Engineer: What is the target, and where is the site?

Analyst: It is a cobalt ABC transporter substrate-binding protein. The nanobody is modelled against its strands and nearby loops. Every structure and outcome here is a computed prediction, not a laboratory measurement.

Engineer: The target sequence is MKKTLSLAIAALSLTATAQAHQVWIEQPAGKPPVIRFGEFAENLREASPGYLDSFGKMSATLITAKGEAPLTVTKAADGFTLSGKVDKKDGLVAESPMSALRKFKQGGGEALETWFQMSARYVPTTAAAVAPKLVMDIVPTGQAGEFEVVLKGQPLPKAKLVAMVDSGWEQTAYTDAQGKARFVLPWKTQYVLRAMHIDRTPGERPAANGPEHYDAIGYVSTLTFVKPDGVAPLPAAPVRPPNKLPAAAAPAAPAAAAPAAPAAAAPAK

The starting nanobody is QVQLQESGGGLVQAGGSLRLSCAASGSISDDYRMTWYRQAPGKQREWVATMNIVGVIEYASSVEGRFTLSRDNAKNTVYLQMNSLKPEDTAVYYCNLKGLFESYWGQGTQVTVSS

Modelled complex:
């Protein structure tokens, strides 16, 4: 009966829209790729002026069978447009530190001054294994519905990995001892997978008023792909308007130097 | 740790009113927003209303004009005044507190509107 199927679908969607912000890459037909900031499952895309203005230098790299090449990144009203000759069969990675430190509570502990590092990957297919590149990366293993989370060149066990679609459906898995998690992905649609990891290694970064201390680095990374088969997806969530900046956060001078990745770069493999 | 406590749910006749509360414990960062969601049995969770960190309020079209958000800054509490209640408003109502990178949920409060 149609009602019984509807109840099963509704139960699978019970955990929709649980996640906070991420960056992700979109590959619109006939247009350049775009990096978005927001909440994919809530159909929320931040804008400039606004929270899209929260990044240091946004870098992007094209990954082809012939090698890697940098892409020009241009900030637009609702994302960062990637320039260059990009084929839908190619991979993309993007990364940027956030400009401001943010107080972040992980569990019941003290709030940490946290420097967030945002990353995104696009793959044209999940049918082949992909070598990691980003400091925190999410890559397909080549096995159906299986992904690996890597941090600083090492598998990251016990990481929360969330698969999302734009209807608000999501599924959570945790990586095993080899950094792998497996999903059942029923929809024929675009997926964004998200992971976050807090590295409690303190440091200093360049800032407008001299070196600035941080307590931790927050990595927030995504993987985007289109699944070419499966069940027709539910309608997208209603478009949410972008958030407005607080009046109390009236513009301070930006940091004199673009924030850089922490000194502990991903180890060579 | 931030904890959320919803209260104020119950049984009410159609056309009646209820006031829901969502109290947050502990310090809230400057870029938090509070959102009410609701979920009826067998349905997807539905966004109801959001108050962002600058106090801008947005409502779902299904409740606009009937529901009103307000905030008591001294108590870190957001209120949802629900007027002209209809049977289709019957659901568990959940409070959500979101920063850019955090998301906290309450356990929910039941609202039942009888015809």
């Amino acid at each position: 009966m149609k009602k019984t199927l509807s109840l099963a679908i509704a139960a699978l969607s019970l955990t929709a829209t649980a996640q906070a912000h991420q960056v992700w890459i979109e590959q619109p037909a006939g247009k350049p790729p775009v990096i978005r900031f927001g909440e994919f499952a809530e159909n929320l895309r931040e804008a400039s002026p606004g929270y899209l203005d929260s990044f240091g230098k946004m870098s992007a790299t094209l990954i082809t069978a012939k090698g890697e090449a940098p892409l020009t990144v241009t900030k637009a009203a609702d994302g960062f447009t990637l320039s260059g000759k990009v084929d839908k069969k190619d991979g993309l990675v993007a990364e940027s530190p956030m400009s401001a430190l943010r107080k972040f509570k992980q569990g019941g502990g003290e709030a940490l001054e946290t420097w967030f590092q945002m990353s995104a990957r696009y793959v044209p297919t999940t049918a082949a294994a992909v070598a990691p590149k980003l400091v925190m990366d999410i890559v397909p293993t080549g096995q159906a519905g299986e992904f690996e989370v890597v941090l600083k060149g090492q598998p990251l066990p016990k990481a929360k990995l969330v698969a999302m679609v734009d209807s608000g459906w999501e599924q959570t898995a945790y990586t095993d001892a080899q950094g792998k998690a497996r999903f059942v992905l029923p929809w024929k649609t675009q997926y964004v997978l998200r992971a976050m990891h807090i590295d409690r290694t303190p440091g200093e970064r360049p800032a407008a008023n001299g070196p600035e201390h941080y307590d931790a680095i927050g990595y927030v990374s995504t993987l985007t792909f289109v699944k070419p088969d499966g069940v027709a997806p539910l309608p997208a969530a209603p478009v949410r308007p972008p958030n407005k900046l607080p009046a109390a956060a009236a513009p301070a001078a930006p940091a004199a130097a673009a924030p850089a990745a922490p000194a502990a770069a991903a180890p060579a493999k | 740790q931030v904890q959320l406590q919803e209260s104020g749910g119950g049984l009410v006749q159609a056309g009646g009113s209820l006031r829901l509360s969502c109290a947050a414990s502990g310090s809230i960062s400057d870029d938090y927003r509070m959102t009410w969601y609701r979920q009826a049995p067998g349905k997807q969770r539905e966004w109801v209303a959001t108050m962002n960190i600058v106090g801008v309020i947005e409502y779902a079209s299904s409740v606009e004009g009937r529901f009103t958000l307000s905030r008591d800054n001294a108590k870190n509490t957001v209120y949802l005044q629900m007027n002209s209640l209809k049977p289709e408003d019957t659901a568990v109502y959940y409070c959500n507190l979101k920063g850019l990178f955090e998301s906290y949920w309450g356990q929910g409060t039941q609202v039942t509107v009888s015809s």

Analyst: Numbering is sequential along each chain, not by an antibody scheme. Swaps are in the binder; three-letter names are target residues unless marked otherwise.

Engineer: Are valine 54 to glycine, glutamate 58 to glutamine and serine 103 to asparagine likely to make it stickier?

Analyst: Yes, likely much stickier, so this becomes the parent sequence. In CDR2, glutamine keeps glutamate's contact with Pro241 and adds a hydrogen bond to the Val239 backbone, which its amide can donate. Glycine gives up valine's packing against Pro246, while CDR3 position 103 still bonds to the Ala18 backbone. No single swap can take the credit.

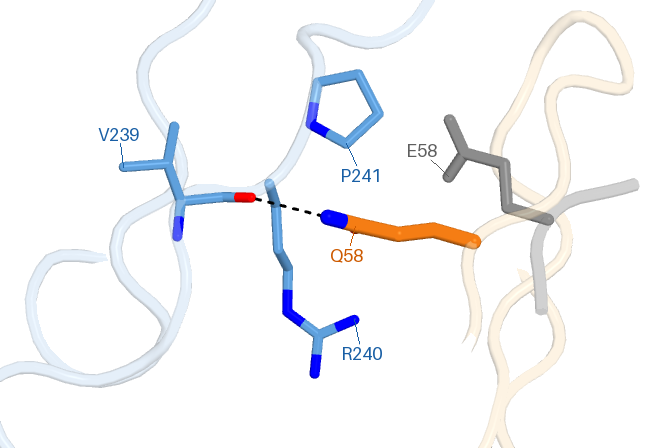
Glutamate 58 to glutamine near Val239, Arg240 and Pro241, with the old side chain gray, the new orange and target residues blue. Here and below, any dashes link polar atoms that lie close in one sampled model; the text follows the consensus of the predictions, so the two can differ.

Engineer: How does a mutant with aspartate 31 to tyrosine, isoleucine 53 to phenylalanine and tyrosine 104 to phenylalanine rank?

Analyst: The parent sequence is predicted to bind more strongly. Isoleucine 53 touches Tyr51, Asn243 and Pro246 and makes backbone hydrogen bonds; phenylalanine keeps only Tyr51, perhaps because its ring fits poorly. Positions 31 and 104 contribute little either way.

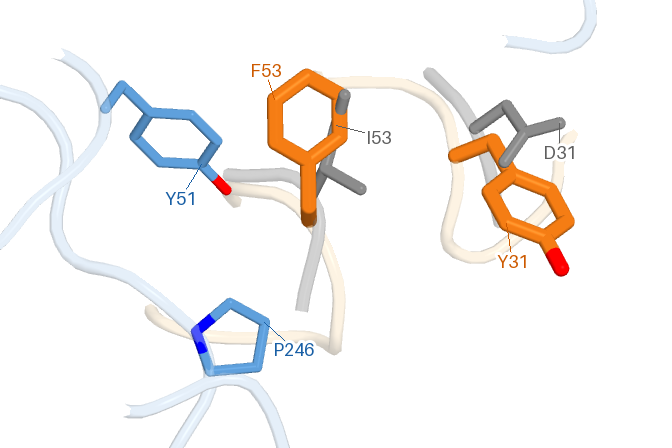
Isoleucine 53 to phenylalanine and aspartate 31 to tyrosine near Tyr51 and Pro246, with the old binder overlaid on the new pose.

Engineer: Do asparagine 52 to leucine and isoleucine 53 to methionine make a better binder?

Analyst: No, a far worse one, by prediction. Methionine preserves most of isoleucine's contacts, though not Pro246. Leucine rests against Pro241 but cannot replace asparagine's hydrogen bond to the Pro242 backbone, a plausible cost.

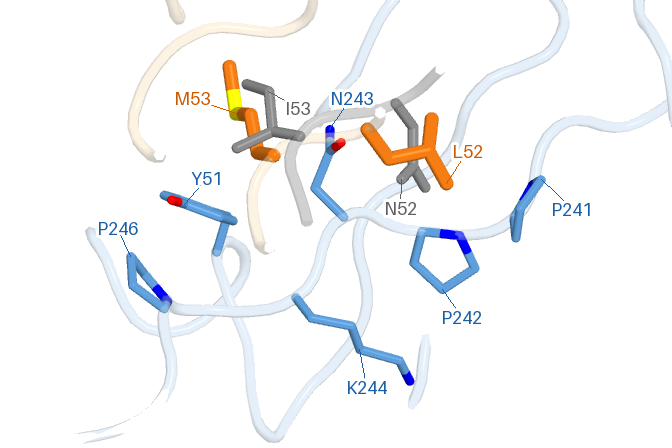
Asparagine 52 to leucine and isoleucine 53 to methionine beside Tyr51 and Pro241 through Lys244.

Engineer: Would arginine 33 to isoleucine and lysine 98 to serine increase stickiness?

Analyst: Probably yes, and both carry forward. Two salt bridges to Glu39 disappear, but CDR1's new isoleucine meets the Tyr51 ring. The binder shifts, and its threonine 35 and tyrosine 37 gain hydrogen bonds to Arg240. Shedding two long, charged side chains may permit a better fit.

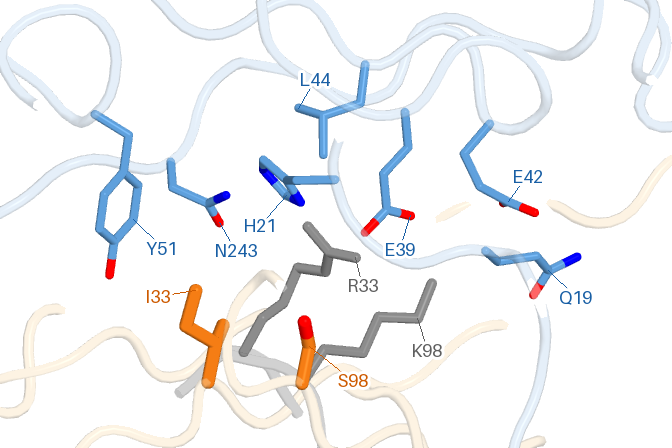
Arginine 33 to isoleucine and lysine 98 to serine near Gln19, Glu39 and Tyr51.

Engineer: Which binds more strongly, the parent sequence or one with isoleucine 33 to arginine and glycine 54 to phenylalanine?

Analyst: The parent sequence, by a wide predicted margin. Phenylalanine gains packing around Tyr51 and Leu245, but arginine sits near the similarly charged Arg240. The pose moves, and the binder's threonine 35 loses its bond to Arg240. Repulsion may contribute.

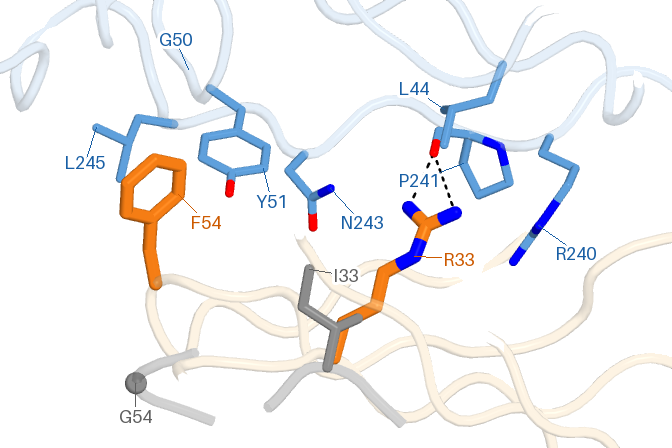
Isoleucine 33 to arginine and glycine 54 to phenylalanine near Tyr51, Arg240 and Leu245.

Engineer: Is the binder better with glutamine 58 to glutamate and serine 98 to methionine?

Analyst: No, it is modelled as worse. Glutamate gains a salt bridge to Lys244 but loses glutamine's hydrogen bonds to the Pro242 and Lys244 backbone, possibly a poor trade. Methionine reaches His21 and Leu44, where serine only grazes Glu39.

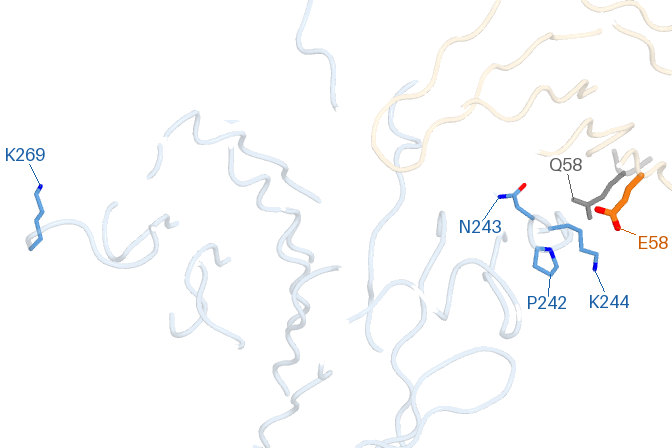
Glutamine 58 to glutamate beside Pro242, Asn243 and Lys244.

Engineer: Might glutamine 58 to tyrosine, asparagine 103 to tyrosine and tyrosine 104 to serine make it stickier?

Analyst: No, likely far less sticky. The swaps remove amides that bond to the backbone at Pro242, Lys244 and Gln19. The mutant has no reliable placement, so its contacts cannot explain the drop.

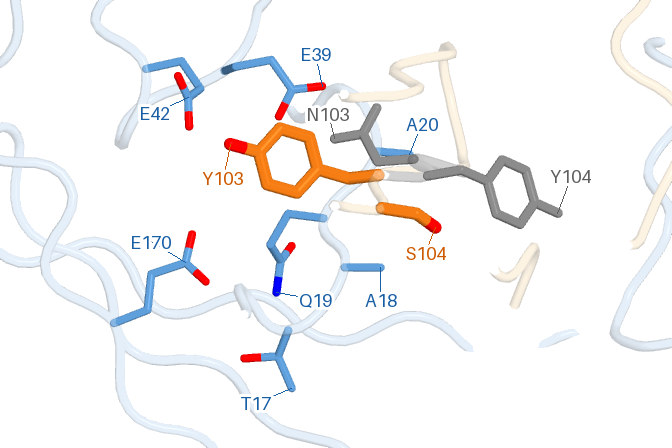
Asparagine 103 to tyrosine and tyrosine 104 to serine near Ala18, Gln19 and Ala20.

Engineer: Where do phenylalanine 101 to alanine and glutamate 102 to glutamine rank?

Analyst: Below the parent sequence in predicted strength. This CDR3 phenylalanine fills a largely hydrophobic pocket including Phe37, Met98, Phe104, Phe116, Met118 and Val220. Alanine reaches only Phe104, Phe116 and Met196, presumably underfilling it. Glutamine loses glutamate's bond to the Lys105 backbone, and the pose shifts.

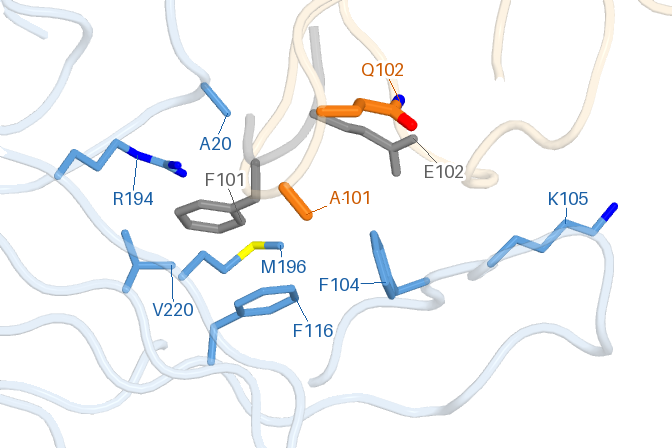
Phenylalanine 101 to alanine and glutamate 102 to glutamine near Phe104, Lys105 and Phe116.

Engineer: Do asparagine 52 to leucine, glycine 55 to asparagine and tyrosine 59 to leucine improve the binder?

Analyst: No, it is predicted to be much worse. Positions 55 and 59 make no lasting target contact before or after. Leucine 52 keeps the packing but again forfeits a hydrogen bond, now to the Lys244 backbone, suggesting this position needs a polar group.

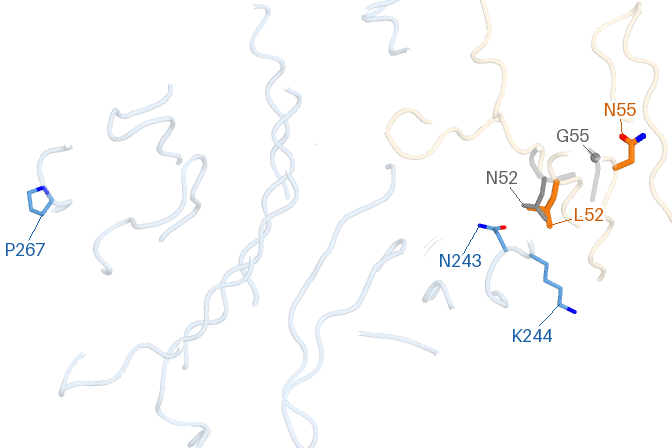
Asparagine 52 to leucine and glycine 55 to asparagine, with Asn243 and Lys244.

Engineer: Should serine 29 to alanine and phenylalanine 101 to leucine make it stickier?

Analyst: No, expect less stickiness. Alanine merely brushes Lys103. Leucine retains Phe104 and Phe116 but loses Phe37, Met118 and other pocket contacts as the binder shifts. Hydrophobicity alone seems insufficient there.

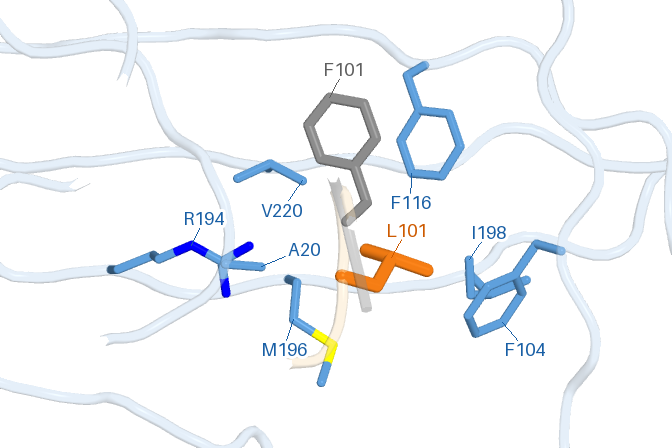
Phenylalanine 101 to leucine among Phe104, Phe116, Met196 and Ile198.

Engineer: How does valine 56 to phenylalanine with leucine 100 to glutamate and phenylalanine 101 to tyrosine compare?

Analyst: The parent sequence appears far stronger in the predictions, and the mutant finds no dependable pose. Valine 56 normally contacts Lys244 and Pro246, and leucine 100 lies against His21, Tyr51 and Arg102. Added charge and a hydroxyl may suit the pocket region poorly, but the cause is unresolved.

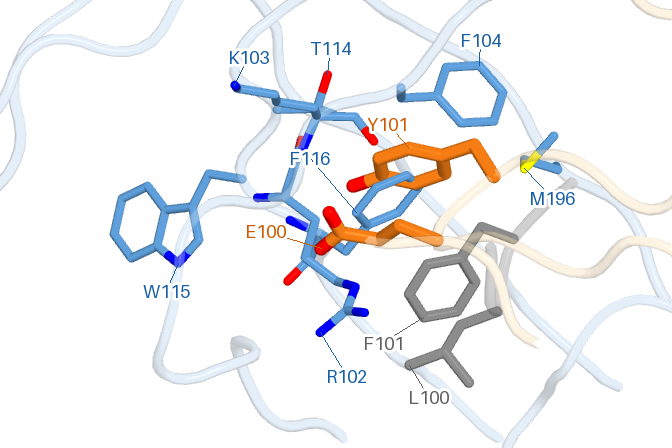
Leucine 100 to glutamate and phenylalanine 101 to tyrosine near Arg102, Phe104 and Phe116, overlaid on the parent sequence's pose.

Engineer: Do isoleucine 33 to methionine and glutamine 58 to glutamate give a better binder?

Analyst: No, the prediction is far worse. Methionine keeps Tyr51 and adds Asn243, while glutamate again trades bonds to the backbone for a salt bridge. Framework contacts with Pro238 also vanish. Both mutants introducing glutamate 58 decline, though neither isolates it.

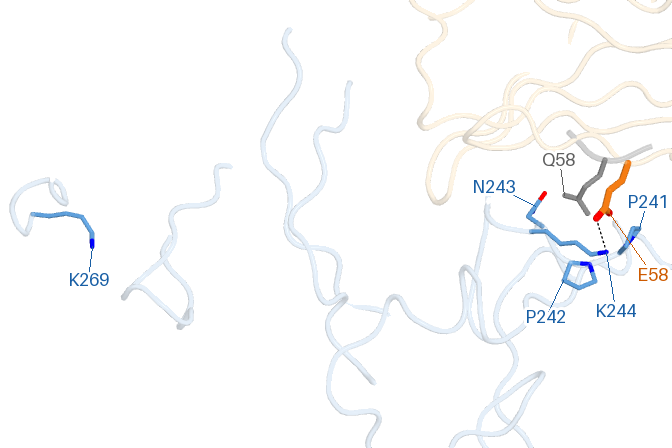
Glutamine 58 to glutamate alongside Pro241 through Lys244.

Engineer: Are serine 98 to asparagine and asparagine 103 to leucine likely to add stickiness?

Analyst: Yes, likely stickier, and both join the parent sequence. Asparagine 98 reaches far enough to hydrogen bond with Glu39. Leucine gives up a bond to the Gln19 backbone but packs along Ala18, Gln19 and Ala20. Either swap could be responsible.

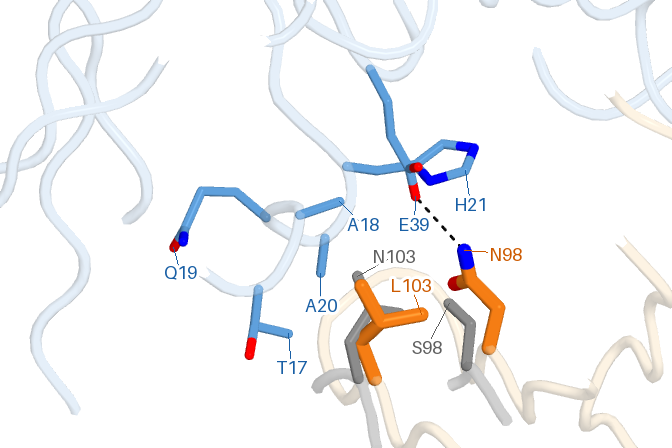
Serine 98 to asparagine and asparagine 103 to leucine near Ala18, Gln19, Ala20 and Glu39.

Engineer: How do glutamate 102 to methionine and tyrosine 104 to glycine rank?

Analyst: The parent sequence has much stronger predicted binding. Methionine keeps Phe104 but loses the bond to the Lys105 backbone. Tyrosine hardly meets the target, so glycine might instead loosen CDR3.

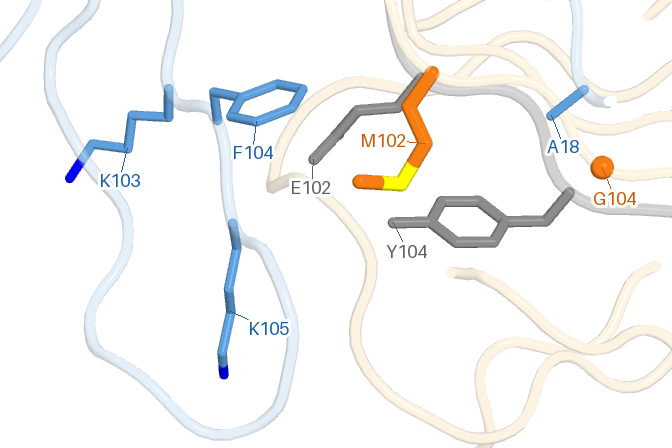
Glutamate 102 to methionine and tyrosine 104 to glycine near Phe104 and Lys105.

Engineer: Which design comes out best?

Analyst: The one with isoleucine 33, glycine 54, glutamine 58, asparagine 98 and leucine 103, predicted to bind far better than the start: QVQLQESGGGLVQAGGSLRLSCAASGSISDDYIMTWYRQAPGKQREWVATMNIGGVIQYASSVEGRFTLSRDNAKNTVYLQMNSLKPEDTAVYYCNLNGLFELYWGQGTQVTVSS

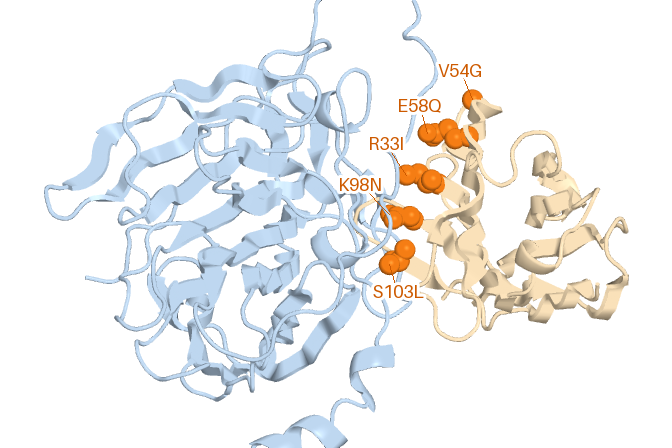
The final complex, with the target pale blue, the binder pale orange and changed side chains as orange spheres.

Engineer: What does this target want?

Analyst: In CDR3, the predictions favor phenylalanine 101 in the hydrophobic pocket, flanked by leucine 100 and glutamate 102, with asparagine 98 at Glu39 and leucine 103 along Ala18 to Ala20. They favor isoleucine 33 against Tyr51, and CDR2 amides at 52 and 58 bonding to the backbone around Lys244, supported by aliphatic side chains at 53 and 56. Since the swaps come in groups, the cautions are inferences: avoid shrinking position 101, placing positive charge near Arg240, or trading those amides for leucine or glutamate.